A nanobody against a bleomycin resistance protein

The target was a bleomycin resistance protein from Bacteroidota, possibly a single domain of it, with the sequence: MLTSINPKLPMRNKAASREFYIEKLGFSFFGNADYDGYLMVEKESIQIHFFEFKELNPLENYGQVYIRTNNIEDWYKLAIDMNLMLPKAGHLEIKPWGMKEFSLLDPDHNLLTFGQDI

The starting binder was a nanobody, numbered here sequentially along its chain: QVQLQESGGGLVQAGGSLRLSCAASGTISRFIAHGWYRQAPGKERELVAGITSDGSTYYADSVKSRFTISRDNAKNTVYLQMNSLKPEDTAVYYCAAWVYGIHITEYWGQGTQVTVSS

A model of the two together, with the target as the first chain:
């Protein structure tokens, strides 16, 4: 039996990723040690991991996750109140595939899409 | 780069029909979905009908059984057949498309006016 899966996304600067996920989005640090070149964060039942890749070109970053939630309006309000970066197509909208969604870009242009069943 | 152009709007008597067309120009490498949205004066934009790449469709409750979305893959054109039109259907209708890339990219048309007189 498989028990879990956690995405691993690139980051150029660990301090920037900590600020975005922990200070602004309210995730917590995860792990027994603070490993160099690696970051693990968690919120409720989900974890996201980051590996250092200083040469990453953010405009070519395909890193992304889909985060399902039952309180999407609260997350959208947080994103707006914290002045987080939304891509042009990232504002809260009902989509033709039966989801209400919005998206964020983290400091490395990893795409976080939040989705809720309609 | 994709451009969407709506056509087929206009003035129609209640009970009448109109067929909207949304022609896509440019290269669409991997489309995800198309949608028709509408916005009446003083109201928020709403999804009216959607069609995904696998052919699944969505309709808002207010238009079910009266509106039909369809797509002609050869012409890169999406249609909205609107029957039994009501004054409440008066709005600017927008075509939208979602295309897979590094991030999902959305494209919007300029809109076409539909006016239903009683």
């Amino acid at each position: 039996m498989l028990t879990s899966i956690n995405p691993k996304l690139p980051m150029r600067n660990k301090a920037a990723s900590r600020e975005f996920y922990i200070e602004k989005l309210g995730f917590s640090f995860f792990g027994n040690a603070d490993y160099d070149g690696y970051l693990m964060v968690e919120k409720e039942s989900i974890q996201i991991h980051f590996f250092e890749f200083k040469e990453l070109n953010p405009l070519e970053n395909y890193g992304q996750v889909y985060i399902r939630t039952n309180n999407i309006e609260d997350w959208y309000k947080l994103a707006i109140d914290m002045n987080l970066m939304l891509p042009k197509a990232g504002h809260l909208e009902i989509k033709p595939w039966g989801m209400k969604e919005f998206s964020l870009l983290d400091p490395d242009h990893n795409l976080l899409t939040f989705g809720q069943d309609i | 780069q994709v451009q969407l152009q709506e056509s087929g709007g206009g003035l129609v008597q209640a009970g009448g029909s109109l067929r909207l067309s949304c022609a896509a120009s440019g290269t669409i490498s991997r489309f995800i979905a198309h949608g028709w949205y509408r916005q009446a004066p003083g109201k928020e934009r709403e999804l009216v009908a959607g069609i995904t790449s696998d052919g699944s469709t969505y309709y808002a409750d207010s238009v079910k059984s009266r509106f039909t979305i369809s797509r002609d893959n050869a012409k890169n054109t999406v249609y909205l057949q609107m029957n039994s039109l009501k004054p409440e259907d008066t709005a600017v209708y927008y075509c939208a498309a979602w295309v897979y890339g590094i991030h999902i990219t959305e494209y919007w048309g300029q809109g076409t006016q539909v006016t239903v007189s009683s």

The site centred on target residues E93 to W97. Target P96 and W97 offered two rings for nonpolar contact, and binder I32, A33, L47, T52 and W98 gathered around them. In the binder's framework, R45 formed a salt bridge with target E93, and Y37 made a hydrogen bond to the backbone of target I94. Binder Y58 lay against target I118, while CDR3 reached target E60, Y62, A89, H109 and L111. Nothing was tested at the bench, and all structures and effects on binding came from computation.

Binding with W98->Y was predicted to improve. In CDR3, the tyrosine lay against target K95, P96 and W97 just as the tryptophan had, and binder Y58 gained a contact with target I94. The smaller ring may have let the neighbouring surfaces settle together while preserving an aromatic face. This variant became the current lead.

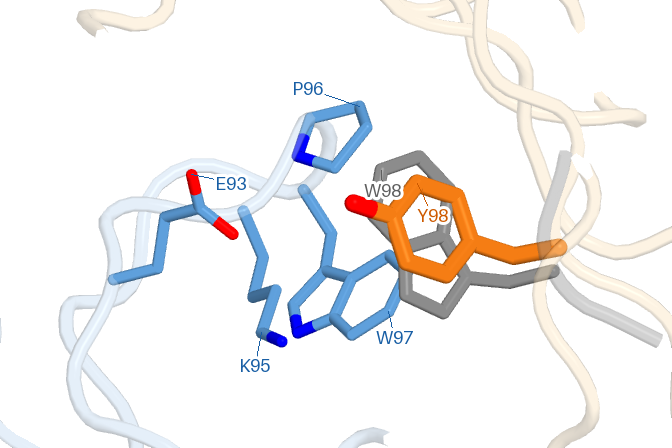
W98->Y with target E93, K95, P96 and W97; in the close-ups the old side chain is gray, the new one orange and target residues blue. Each close-up shows one of several predicted models, with close polar atoms joined by dashes; the text goes by what most predictions agree on, which may be fewer bonds.

Once G35->R was made, the binder was expected to grip the target far more loosely than the current lead did. The glycine in CDR1 had only grazed target P96, and with arginine no reliable bound arrangement emerged. A long, charged side chain probably could not fit where the proline approached the binder's main chain. Glycine was retained.

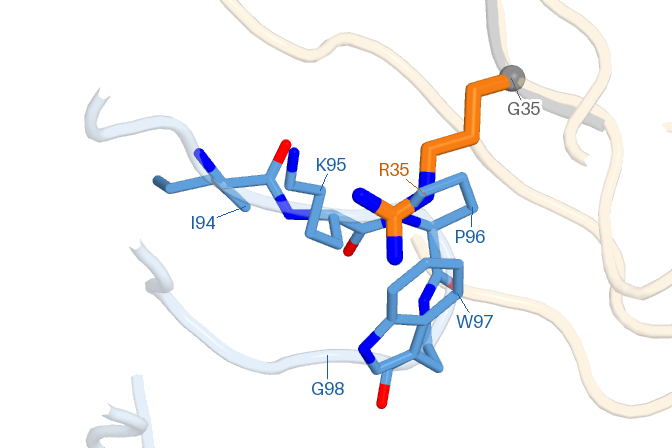
G35->R laid onto the earlier design's pose, with target I94, K95, P96, W97 and G98.

Following G101->P, the modelled complex showed essentially unchanged binding. The CDR3 glycine had brushed target Y62, whereas the proline made no lasting contact. That slight touch seemed dispensable, and the loop appeared to tolerate a more restricted backbone. The mutation was not kept.

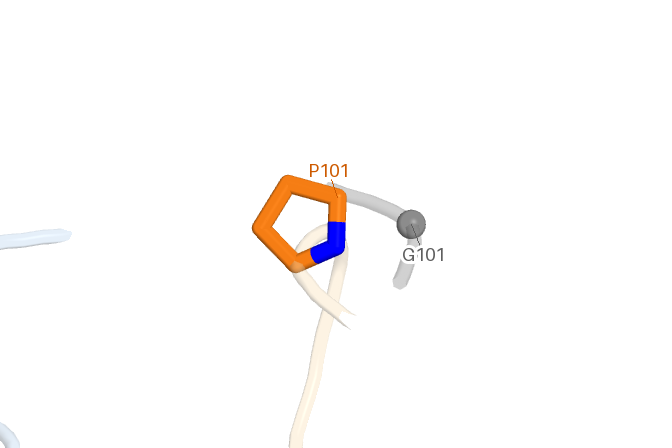
G101->P, with the old binder laid onto the new pose and no target residue close enough to be drawn.

The G50->S variant was classed as strongly affinity-reducing in the prediction. Like binder G35, this CDR2 glycine had been in faint contact with target P96, and its replacement left no dependable pose. Serine adds very little bulk, so the result suggested almost no spare room beside the proline, although a backbone need for glycine was also possible. The current lead stood.

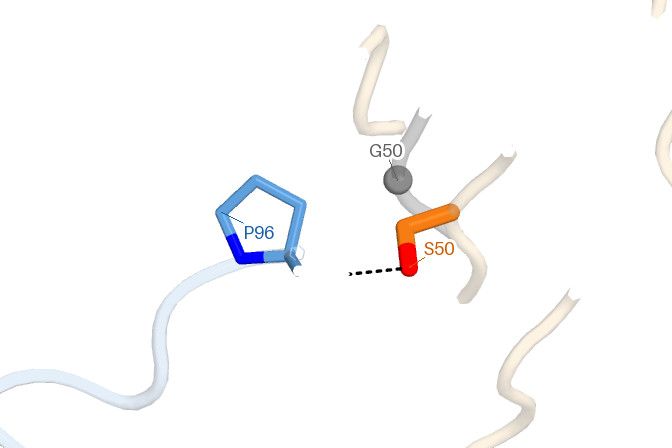
G50->S with target P96.

With A33->P present, the binder's predicted hold on the target stayed about the same. The CDR1 alanine had met both target P96 and W97, and the proline met only W97. Binder I32 also lost target W97, and binder Y58 lost target I94. The contacts did not explain why these losses cost so little. Alanine stayed.

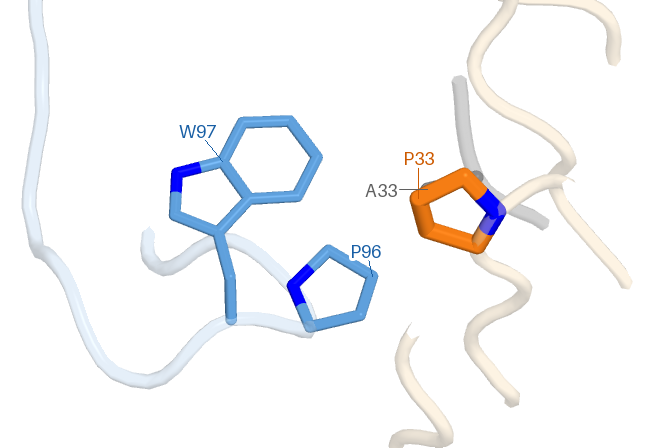
A33->P with target P96 and W97.

When T105->E was made, the binder was predicted to bind far better. Neither residue at this CDR3 position touched the target consistently, but nearby contacts shifted. Binder H103 gained hydrogen bonds to the backbone of target N61 and H109, while the backbone of binder I102 lost one to target Q64. The glutamate may have acted through the shape of the loop or through longer-range electrostatics, though the contacts did not establish either. This variant became the current lead.

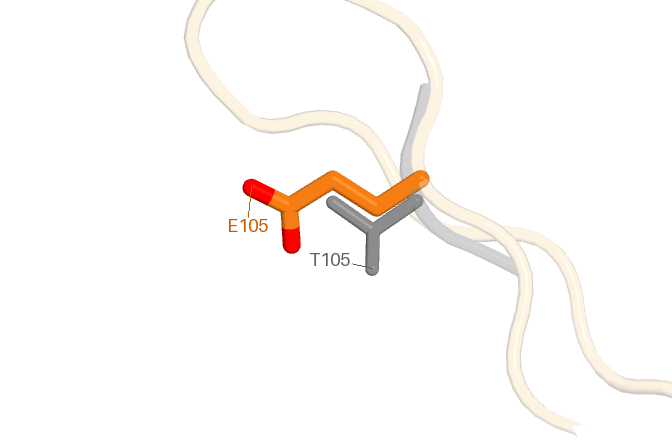
T105->E, with no target residue close enough to be drawn.

Computed binding with I104->Y worsened. The CDR3 isoleucine had rested on target W97, whereas the tyrosine lay against target A89 and made a hydrogen bond to target K95. Binder I102 recovered its backbone bond to target Q64, and binder H103 gained contact with target L105 but lost its bond to target N61. The new interactions apparently did not repay the loss of nonpolar cover on the tryptophan and the disturbance of the loop. The mutation was discarded.

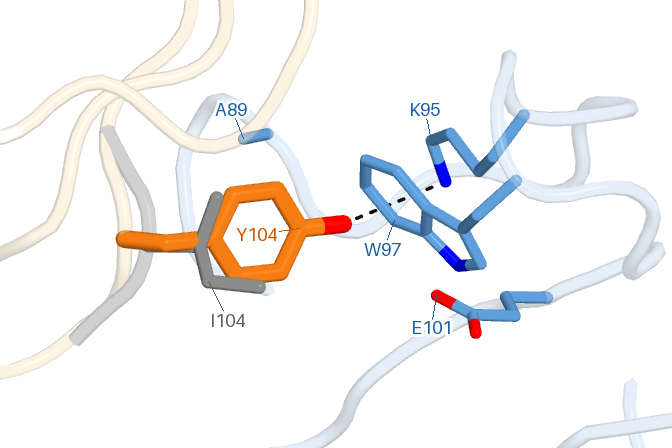
I104->Y with target A89, K95, W97 and E101.

Once Y58->F/I104->L was introduced, the binder was expected to grip more tightly than the current lead. In CDR2, the phenylalanine kept the tyrosine's contacts with target G98 and I118 but not with I94. The leucine stayed on target W97, and binder L47 lost a contact with target K95. Removing a hydroxyl beside a nonpolar surface may have helped, as may a better aliphatic fit against the tryptophan, but neither mutation was tested alone. Both were carried forward in the current lead.

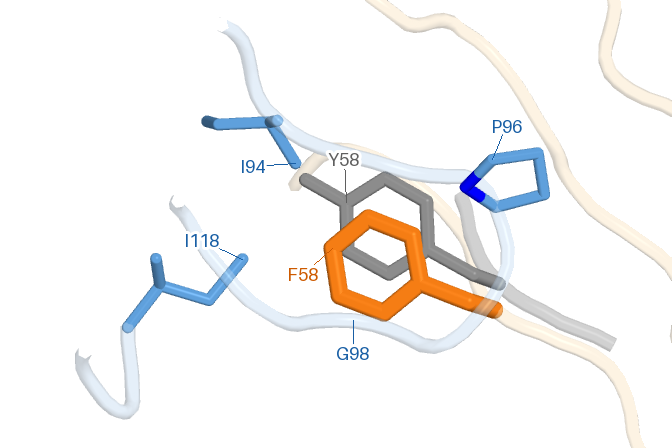
Y58->F with target I94, P96, G98 and I118.

Following A33->G/H34->T, the complex showed about the same predicted binding. Without the alanine's methyl group, binder position 33 only skimmed target P96 and W97, and the threonine touched target P96 as lightly as the histidine had. A close approach of like charges, binder E106 and target E93, also disappeared. Small losses and gains may have cancelled, or each may have mattered little. Neither mutation was kept.

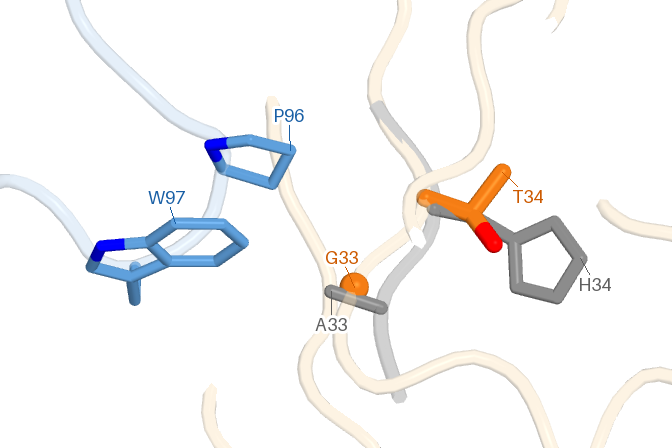
A33->G/H34->T with target P96 and W97.

The I102->K variant was computed to be affinity-neutral. The CDR3 isoleucine had leaned on target E60 and Y62. The lysine lay along target N61 and Y62 and made hydrogen bonds to the backbone of target P58, L59 and N61, while binder H103 lost its bond to target H109. An amino group suits backbone carbonyls, but it must shed water to reach them, and this cost together with the lost bond may have offset the gain. Isoleucine was retained.

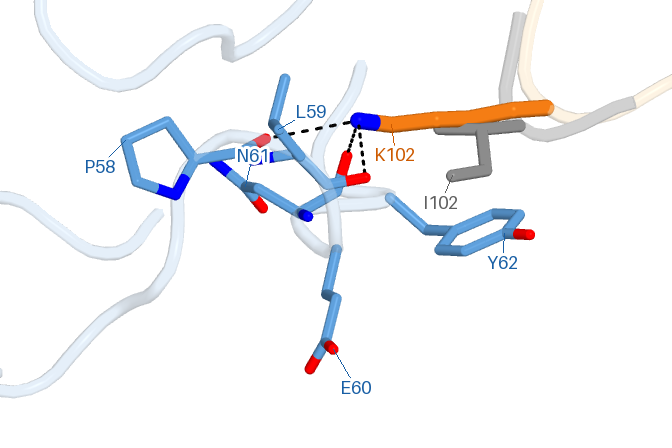
I102->K with target P58, L59, E60, N61 and Y62.

With H34->T present on its own, the binder's modelled hold remained much as it was. Both residues made only glancing contact with target P96, which suggested that this CDR1 side chain contributed little. It also made it unlikely that the threonine had masked a large effect of A33->G in the paired variant. The current lead was unchanged.

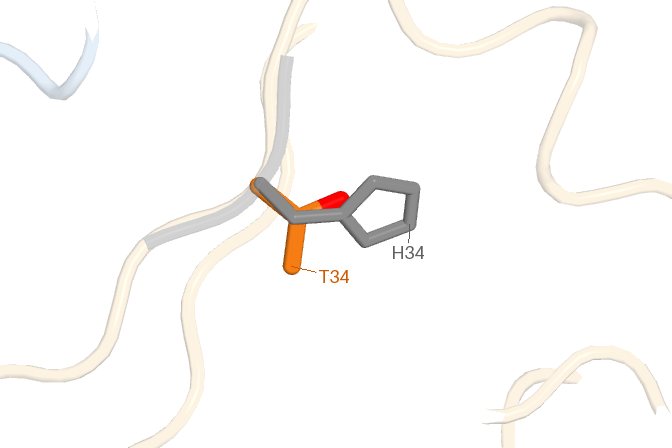
H34->T, with no target residue close enough to be drawn.

When R30->S was made, the binder was expected to bind about equally well. Neither residue at this CDR1 position engaged the target steadily, so the arginine's length and positive charge seemed unnecessary for recognition. The mutation was not adopted.

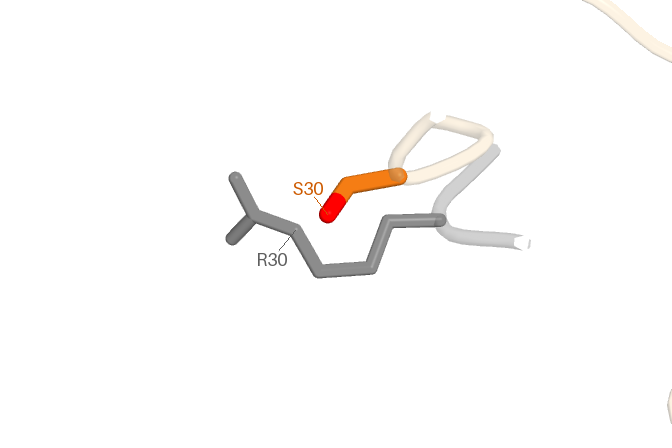
R30->S, with no target residue close enough to be drawn.

Predicted binding with F31->I held roughly level. This CDR1 position had no persistent target contact with either hydrophobic side chain. Binder H103 lost its hydrogen bond to the backbone of target H109 without an evident penalty, suggesting that this bond was not essential by itself. Phenylalanine stayed.

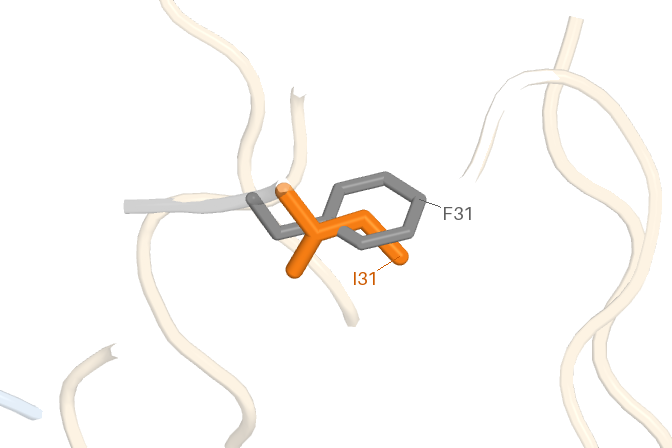
F31->I, with no target residue close enough to be drawn.

Once D54->G was made, the binder was predicted to grip about as tightly as the current lead. Neither the CDR2 aspartate nor the glycine had a stable partner on the target, which probably explained why removing the charge mattered so little. The mutation was set aside.

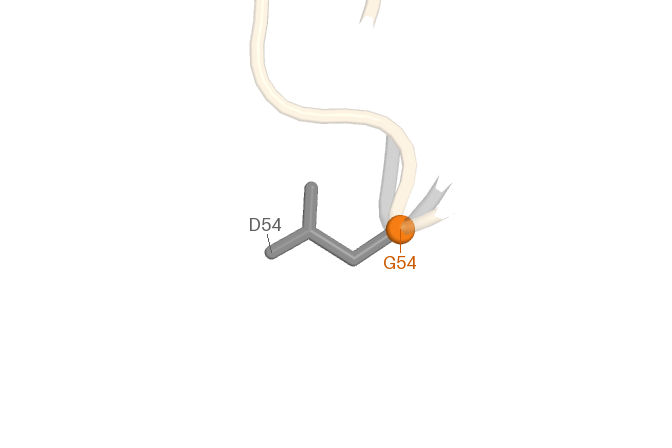
D54->G, with no target residue close enough to be drawn.

Following I32->K/Y98->Q, the modelled complex showed impaired binding. The lysine still lay against target W97, and the glutamine kept target P96 and W97 but lost K95. CDR3 contacts also changed, with binder L104 leaving target W97 and binder H103 exchanging target L111 for L105. Binder G101 gained a backbone hydrogen bond to target Q64, binder I102 reached target N61, and binder E106 no longer lay close to target E93. Placing two polar side chains against the target's rings probably outweighed these gains, although the cost could not be assigned to either mutation. Both were dropped.

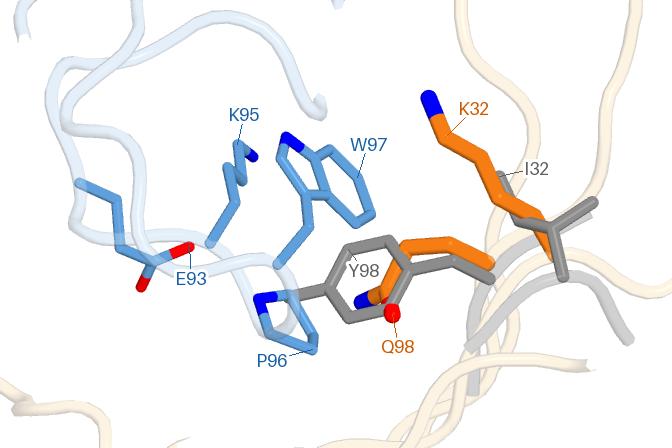
I32->K/Y98->Q with target E93, K95, P96 and W97.

The V99->T variant was classed as affinity-neutral in the prediction. Threonine has nearly the shape of valine, and neither made sustained target contact from this CDR3 position, so the added hydroxyl apparently had little to act on. Valine was retained.

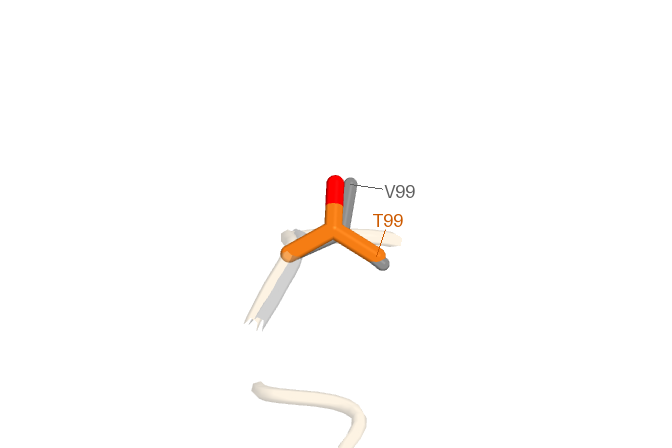
V99->T, with no target residue close enough to be drawn.

The best design overall carried Y58->F/W98->Y/I104->L/T105->E. It was predicted to bind far better than the starting nanobody, with a confidently modelled interface, and its sequence was: QVQLQESGGGLVQAGGSLRLSCAASGTISRFIAHGWYRQAPGKERELVAGITSDGSTFYADSVKSRFTISRDNAKNTVYLQMNSLKPEDTAVYYCAAYVYGIHLEEYWGQGTQVTVSS

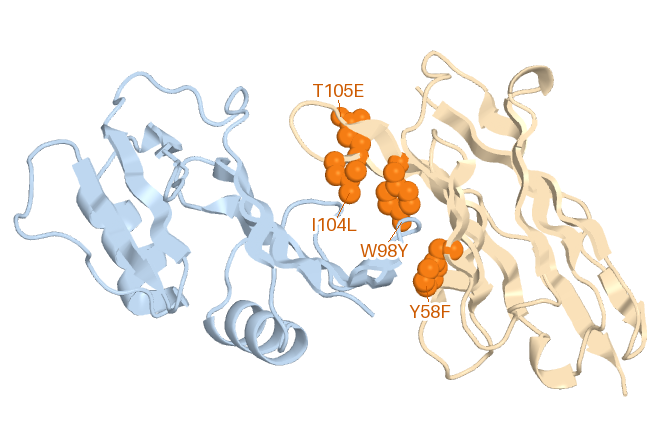
The whole final complex, with the target pale blue, the binder pale orange and the side chains that differ from the start shown as orange spheres.

The predictions favoured a close, largely nonpolar fit around target P96 and W97. In the binder, this meant glycine at 35 and 50, an aromatic residue at 98, with tyrosine preferred to tryptophan, and aliphatic side chains at 32 and 104 against target W97. Binder F58, favoured together with L104, covered target G98 and I118. Glutamate was strongly favoured over threonine at binder position 105, despite having no steady partner. Binder Y37, R45, L47 and T52 held target E93, I94, P96 and W97 in both the starting and final designs, and H103 met target H109 and L111, although these positions were never varied.

The substitutions tried at binder positions 30, 31, 33, 34, 54, 99, 101 and 102 made little predicted difference. The changes to avoid, by these predictions, were added bulk at the two glycines beside target P96, tyrosine at 104, and polar residues at 32 and 98 together. New hydrogen bonds alone did not ensure better predicted binding, and every variant that improved on the current lead left the cover over target P96 and W97 intact.